User: The target is a Spore coat protein U/FanG domain-containing protein from Acinetobacter, possibly just one domain of it.

Target sequence: MKLRIATLFGVVMLSVALSHADSIANTFNVSITVKESCDIRTLTATDIDFGTVTQAAQNAYNSGQLNVACTSGTSYAIALQSSRKMVNIADPTVQVPYTLFQDSNYSKVWGSDSGTGLSQIGTGETQMIKIWGKVDAQDTAVPAGQYLDTVTAIVTY

Starting minibinder, 85 residues: QEKKKKMKIIIMLPGGRYLVIEAEGRAENEEERERQRRRLRNALREYRREVERRNPEFALFTREMERQIMENIMNFFDEFLEENQ

Backbone model:
Amino acid sequence: MKLRIATLFGVVMLSVALSHADSIANTFNVSITVKESCDIRTLTATDIDFGTVTQAAQNAYNSGQLNVACTSGTSYAIALQSSRKMVNIADPTVQVPYTLFQDSNYSKVWGSDSGTGLSQIGTGETQMIKIWGKVDAQDTAVPAGQYLDTVTAIVTY
Amino acid sequence: QEKKKKMKIIIMLPGGRYLVIEAEGRAENEEERERQRRRLRNALREYRREVERRNPEFALFTREMERQIMENIMNFFDEFLEENQ
């Protein structure tokens, strides 16, 4: 389970202080106060799972998505925090590096730093943000097994 | 009046669940900042327990994962608080 993005909820306003941020939940609020707001909906999010690799002669590609709804005109940025290495679940010293990209041509890297992530402007509606993943063929010369990494998405607005 | 930036940290959990941590750009005091750190640690620990309970074969992975995530997210969170003071 390499990239998993979870979502929730409705619009949360001045009530940020009401969140006890360590709970596992979908959250839902009913309120009307127009403020800058962003919401993450993970029900349509997909993992980027390259699976078990046989030492391959070709690159592996896959994509995932993140749904984001920010108020119209709100600037937001998405950082993807990860080691950029999938590790063998039985032996963490064995690893497969991977790269995440912002575009379907695999040309603009999605870095781990806040300045190298994706910047967007909210439309008031849900925006589907694709995350494009690649594993180079030469990096799959590893023992057979299951390789995983966890990606943390951080939305700043 | 200066606007605080906001942050949502989304950590994926097995079974399509997730953990969301919300923060504003300033903690009002050091006690609140430390409380936020403690909440994150507890949430990640609970995540590790859940993964191990459901997938015992992942035990080595989840222990290493917890350490890496804790360090990386806490550093990011601290930088976020510093940048928005």
């Amino acid at each position: 389970m390499k990239l998993r993005i979870a979502t929730l909820f409705g619009v949360v306003m001045l009530s940020v202080a009401l969140s006890h941020a360590d709970s596992i939940a979908n959250t839902f609020n009913v309120s009307i106060t127009v403020k800058e707001s962003c919401d993450i909906r993970t029900l349509t999010a997909t993992d980027i799972d390259f699976g078990t690799v046989t030492q391959a002669a070709q690159n592996a590609y896959n994509s995932g998505q993140l749904n984001v709804a920010c108020t119209s005109g709100t600037s937001y940025a998405i950082a993807l925090q990860s080691s950029r290495k999938m590790v063998n679940i039985a032996d963490p010293t064995v690893q497969v590096p991977y790269t995440l990209f912002q575009d379907s041509n695999y040309s603009k890297v999605w870095g781990s730093d806040s300045g190298t992530g994706l910047s967007q402007i909210g439309t008031g509606e849900t925006q589907m943000i694709k995350i494009w993943g690649k594993v180079d063929a030469q990096d799959t010369a590893v023992p057979a097994g299951q390789y995983l990494d966890t990606v943390t998405a951080i939305v700043t607005y | 009046q200066e606007k605080k930036k906001k942050m949502k940290i989304i950590i994926m959990l097995p079974g399509g669940r997730y953990l969301v941590i919300e923060a504003e750009g300033r903690a009002e005091n050091e006690e609140e900042r430390e409380r936020q750190r403690r909440r994150l640690r507890n949430a990640l620990r609970e995540y590790r327990r859940e993964v191990e309970r459901r997938n015992p074969e992942f035990a080595l992975f989840t222990r290493e994962m917890e350490r890496q995530i804790m360090e990386n997210i806490m550093n990011f969170f601290d930088e976020f608080l510093e940048e928005n003071q």

Where is the site?

Expert: The binder's first strand pairs with the target strand running from A153 to Y157, near target C38 and I40. Its second helix covers target residues including V87, L148, T150 and I154. All structures and binding effects here come from computation, not measurement.

User: The starting design is the current lead. Does the first step, E24M in the binder's second strand, gain or lose predicted affinity?

Expert: Neither; predicted affinity is conserved. E24 only grazes target V16, and methionine finds no stable partner. The pose shifts and binder I10 meets target L43, without net benefit. The edit is not kept.

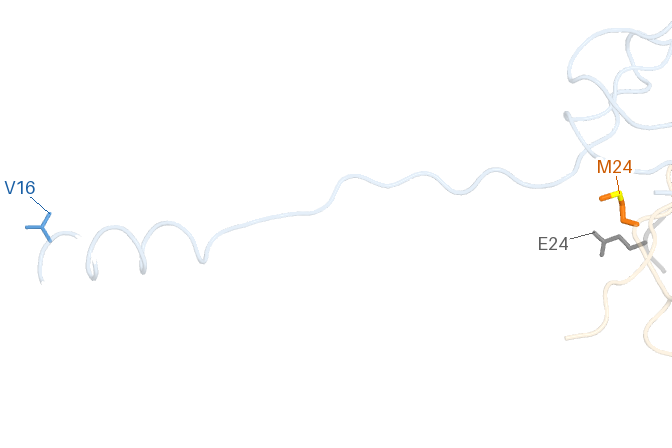
E24M near target V16, with the old side chain gray, the new one orange and target residues blue. The close-ups each come from a single predicted structure, whose polar contacts are dashed; the text counts only contacts that most of the models share.

User: Do K5L and P14Y, in loops, plus K6Q, in the first strand, leave the target bound more firmly in the model?

Expert: No, less firmly, so the current lead stays. Binder K5 brushes target Y157, K6 rests against it and shares a backbone hydrogen bond with it, and P14 has no regular partner. The variant cannot be placed reliably, and no single edit can be blamed.

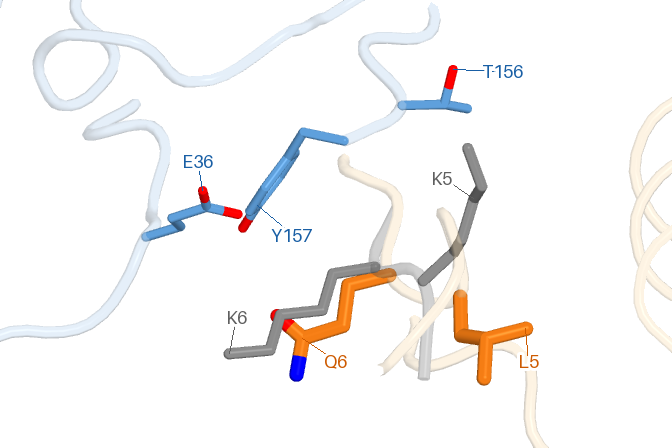
K6Q and K5L with target E36, T156 and Y157.

User: Is predicted binding better after E22M, in the second strand?

Expert: No, it's predicted to be worse, and the edit is dropped. E22 only skims target V12, yet with methionine the pose becomes uncertain. So faint a contact doesn't explain the loss.

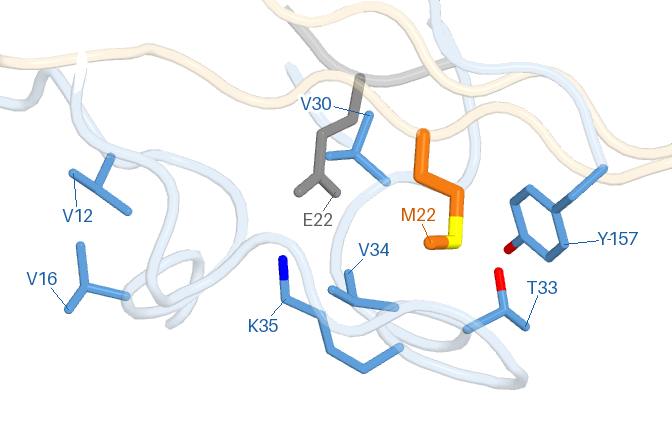
E22M with target residues including V12, V16 and Y157.

User: Is modelled binding impaired by E24K?

Expert: No, it's preserved in the model. Lysine gives up the light touch on target V16, and in a shifted pose binder L60 meets target P92. Even reversing this charge seems to matter little. The current lead stands.

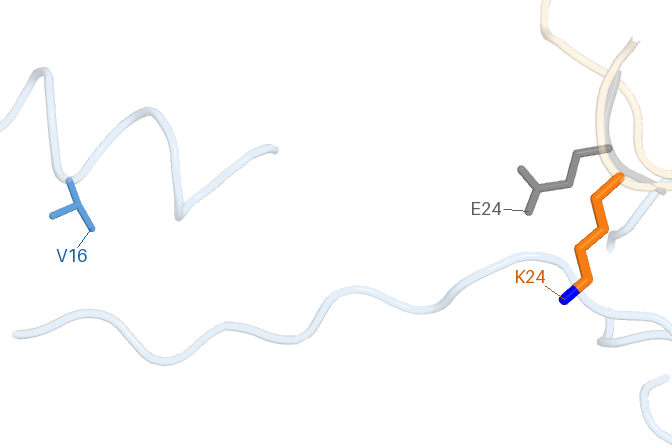
E24K beside target V16.

User: L19R is in the second strand, R39K in the first helix and Q68T in the second. Is that step predicted to be beneficial, detrimental or neutral?

Expert: Neutral, by prediction, and it isn't kept. Binder positions 19 and 39 hold no lasting target contact before or after, and 68 grazes target S83 either way. The pose moves, bringing binder F80 onto target T156.

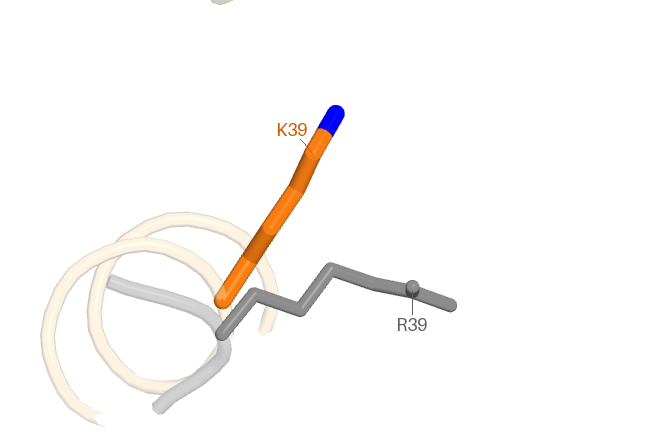
R39K, with the old binder laid onto the new pose and no target residue close enough to draw.

User: What does the loop edit R17L do to predicted affinity?

Expert: It lowers predicted affinity, so arginine stays. R17 has no consistent target contact, yet the leucine variant has no dependable pose. The contacts leave this unexplained.

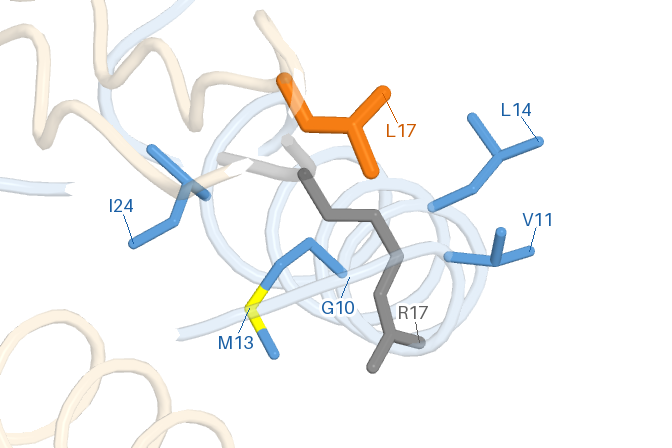
R17L with target residues including V11, M13 and L14.

User: Does I21V, in the second strand, gain or lose computed affinity?

Expert: Neither; computed affinity holds. The pose shifts, but neither side chain engages the target steadily, which may be why losing a methyl group is tolerated. The current lead is unchanged.

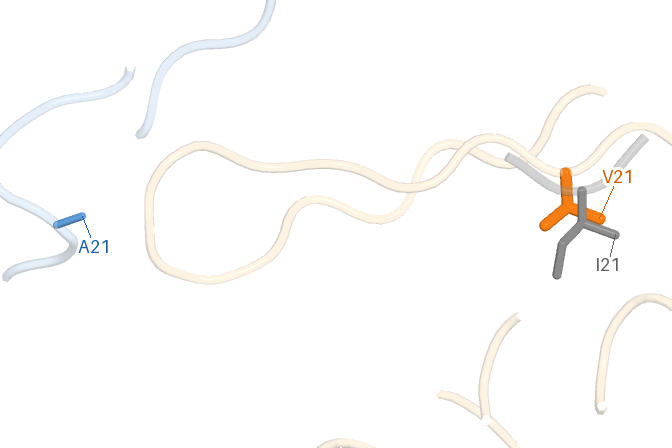
I21V near target A21.

User: Does E24Q leave the target bound more firmly in the model than the current lead does?

Expert: No, just as firmly, and it isn't adopted. The pose shifts and the faint contact with target V16 disappears again. With methionine, lysine and glutamine all tolerated, binder position 24 appears to contribute little.

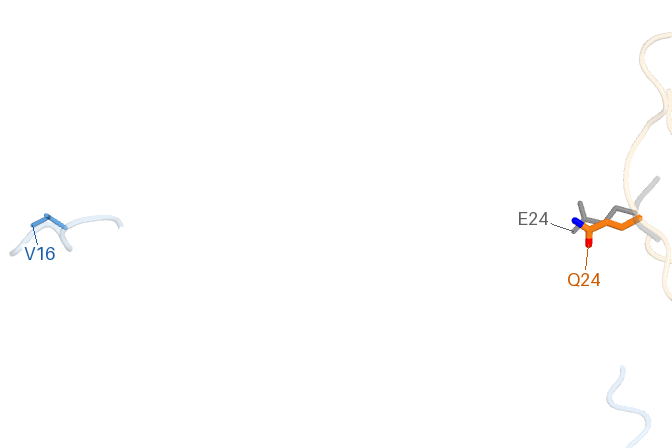
E24Q beside target V16.

User: Is predicted binding better after the loop edits K5W and M12D, with M7E in the first strand?

Expert: No, the prediction is worse, and all are discarded. Binder K5 brushes target Y157, M7 lies against target I154, and M12 has no stable partner. The variant has no trustworthy pose. A charge beside hydrophobic I154 could be costly, but the edits aren't separated.

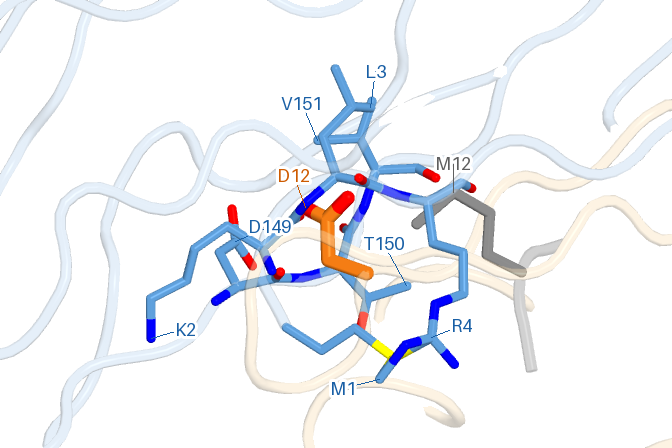
M12D, with the variant laid onto the earlier design's pose, near target residues including D149, T150 and V151.

User: Is modelled binding impaired by M12E alone?

Expert: Yes, it's impaired in the model, so methionine stays. The pose becomes unreliable, although M12 has no steady contact to lose. Both acidic replacements occur in weaker predictions, suggesting that negative charge suits this loop position poorly.

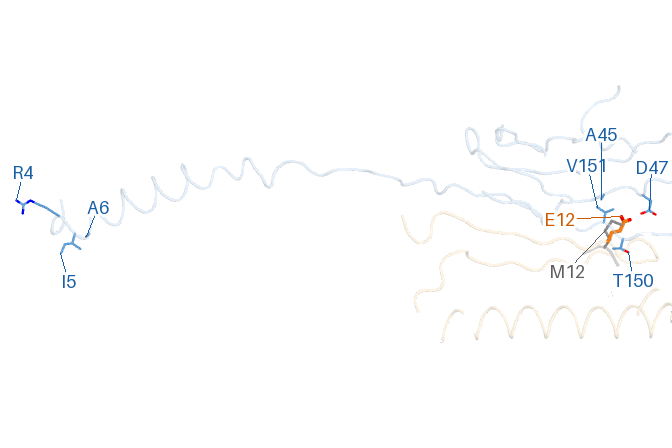
M12E with target residues including A45, D47 and V151.

User: Which predicted label fits I10M in the first strand, with F61T and M65Y in the second helix: beneficial, detrimental or neutral?

Expert: Neutral is the prediction, so the current lead remains. Binder M10 keeps target I40 and the backbone bond to A153, but no longer packs against A153. Binder F61 covers target V87, I89 and L148, whereas threonine only grazes V87 and P92. Binder Y65 trades a light touch on target T150 for a hydrogen bond to D149, and the shifted pose puts binder F80 on target T156. Gains and losses may cancel.

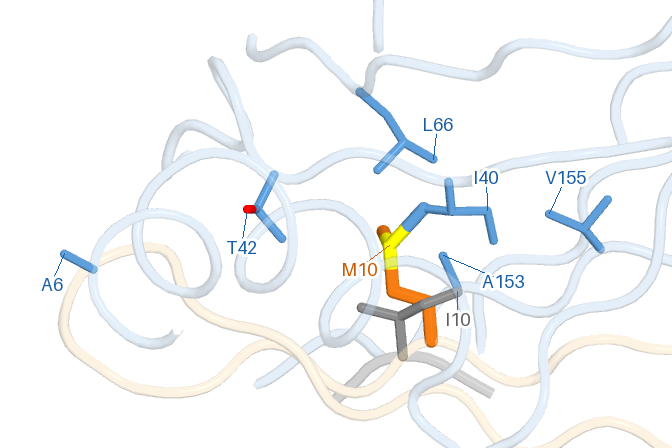
I10M with target residues including I40, A153 and V155.

User: What do K5V, K6L and R39E together do to predicted affinity?

Expert: They lower predicted affinity and are dropped. Binder K5 and K6 lie by target Y157, while R39 has no regular partner, and the variant cannot be placed with confidence. Three positive charges go and a negative one arrives, but the cause is unresolved.

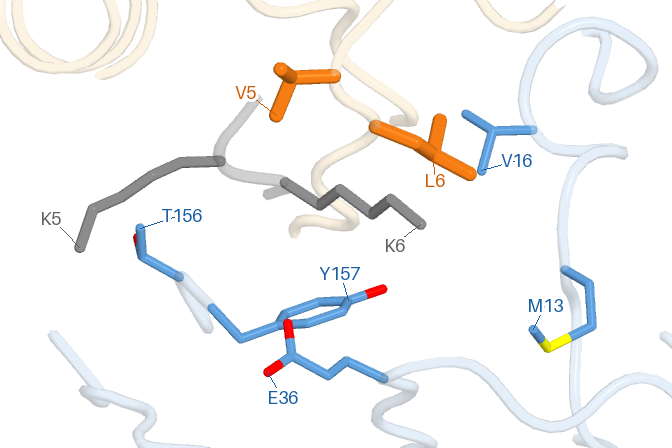
K6L and K5V, with the variant laid onto the earlier design's pose, near target residues including E36, T156 and Y157.

User: Does I10L, in the first strand, gain or lose predicted affinity?

Expert: It gains predicted affinity and becomes the current lead. Isoleucine packs against target I40 and A153; leucine packs against L43 and keeps the backbone bond to A153. The pose shifts, and binder F80 meets target T156. Both new contacts also appear in neutral steps, so they aren't the whole explanation. Leucine's different branching may fit this hydrophobic patch better.

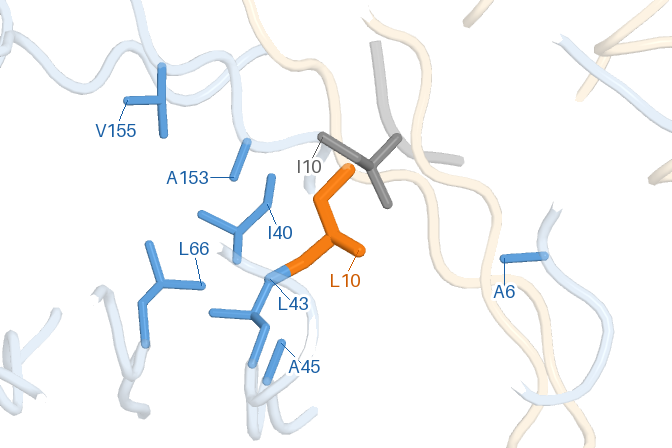
I10L with target residues including I40, L43 and A153.

User: With L10 in place, does the loop edit Y18M leave the target bound more firmly in the model?

Expert: No, far less firmly, so tyrosine stays. Binder Y18 rests on target A6 in the current lead, and with methionine no convincing pose emerges. The ring may support the loop or the interface, though one small contact hardly explains so large a loss.

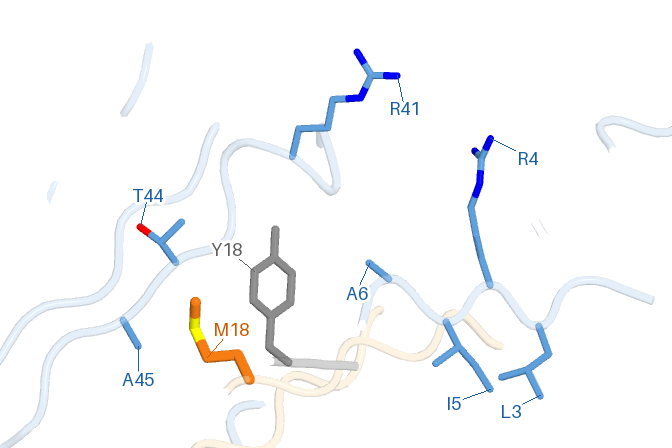
Y18M with target residues including A6, T44 and A45.

User: Is predicted binding better after K6G, in the first strand?

Expert: Not better; the prediction is about the same, and K6 stays. In a shifted pose, glycine loses the packing against target Y157 but keeps the backbone hydrogen bond. This suggests that strand pairing matters more here than the side chain.

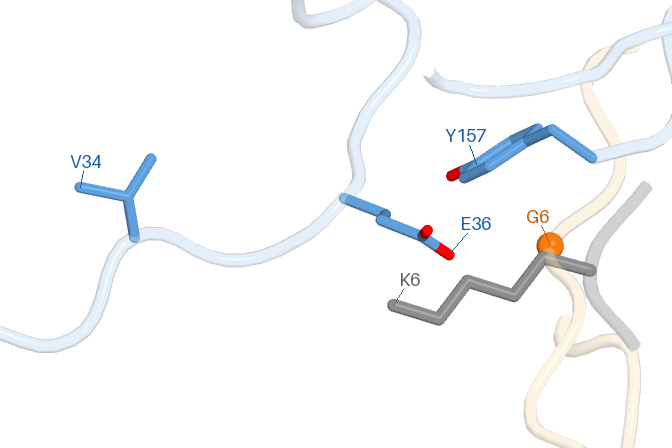
K6G with target V34, E36 and Y157.

User: Is modelled binding impaired by K8H in the first strand, with L19N and V20I in the second?

Expert: No, it's preserved in the model, though the pose moves. Like lysine, binder H8 contacts target I40 and Y157 and pairs with the V155 backbone, but it swaps a hydrogen bond to C38's backbone for one to Y157. Binder position 20 stays on target I40, and 19 stays unengaged. With similar contacts and no gain, the current lead stands.

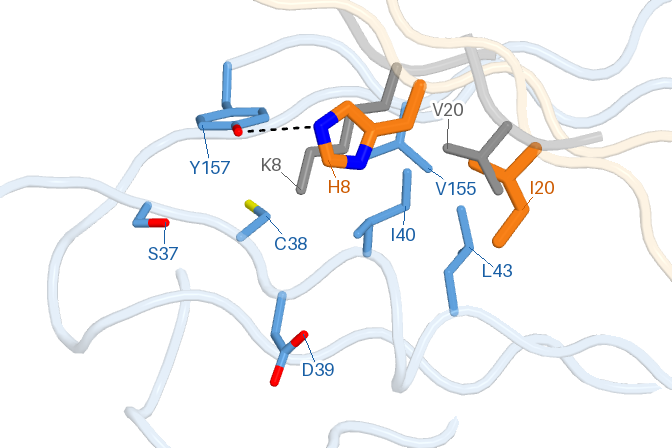
K8H and V20I with target residues including C38, I40 and Y157.

User: Is K8I, with N42E in the first helix and N84H in the second, predicted to be beneficial, detrimental or neutral?

Expert: Beneficial, by prediction, and the variant becomes the current lead. Binder I8 loses the hydrogen bond to target C38 but packs against C38 and L43 as well as I40 and Y157, still pairing with V155. Binder positions 42 and 84 have no steady contacts before or after. As the pose shifts, binder Y18 meets target T44, binder F58 meets target L148, and binder E22 hydrogen-bonds to target Y157. Isoleucine plausibly suits its hydrophobic neighbors, but no variant isolates its effect.

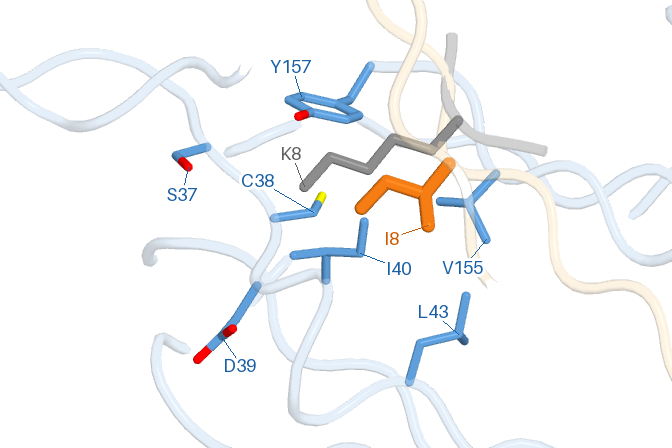
K8I with target residues including C38, I40, L43 and Y157.

User: What does F61Y, in the second helix, do to predicted affinity?

Expert: It raises predicted affinity and is carried forward. Tyrosine keeps phenylalanine's contacts with target V87, L148 and D149, adds I89, and hydrogen-bonds to T150's backbone and side chain. The hydroxyl probably anchors the ring without sacrificing packing. Binder L13 and L60 also reach target T150 and P92, respectively, while binder Y18 leaves target T44.

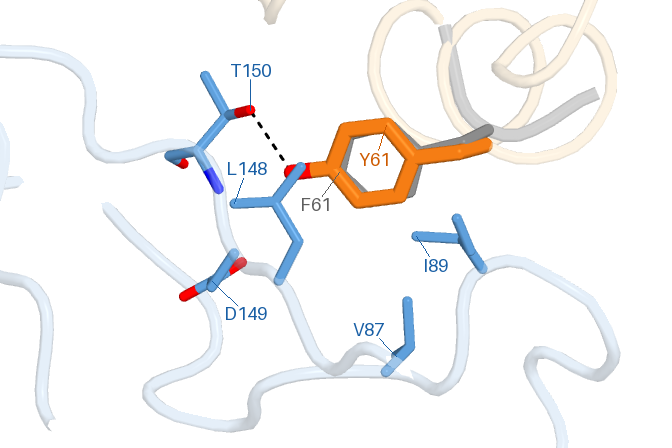
F61Y with target V87, I89, L148, D149 and T150.

User: Which design is best overall?

Expert: The one carrying K8I, I10L, N42E, F61Y and N84H. It is predicted to bind far better than the start, with a confidently modelled interface.

Final sequence: QEKKKKMIILIMLPGGRYLVIEAEGRAENEEERERQRRRLREALREYRREVERRNPEFALYTREMERQIMENIMNFFDEFLEEHQ

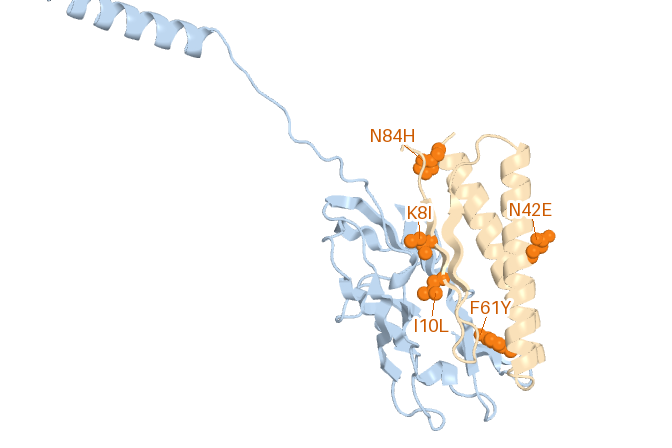
The whole final complex, with the target pale blue, the binder pale orange and side chains that differ from the start as orange spheres.

User: What does this target want from a binder?

Expert: The predictions favor a strand whose backbone at binder positions 6, 8 and 10 pairs with target Y157, V155 and A153. They favor leucine at 10, and possibly isoleucine at 8, beside the hydrophobic patch around target I40 and L43. On the helix, they favor tyrosine at 61, its ring against target V87, I89 and L148 and its hydroxyl able to bond with T150. Hydrophobic binder residues M65, I69, I73 and F76 extend the interface across target T150, T152 and I154, though none is varied alone.

The predictions argue against glutamate at binder position 12, leucine at 17, methionine at 22 and especially methionine in place of Y18. Positions 21 and 24 tolerate the edits tried but offer no predicted gain.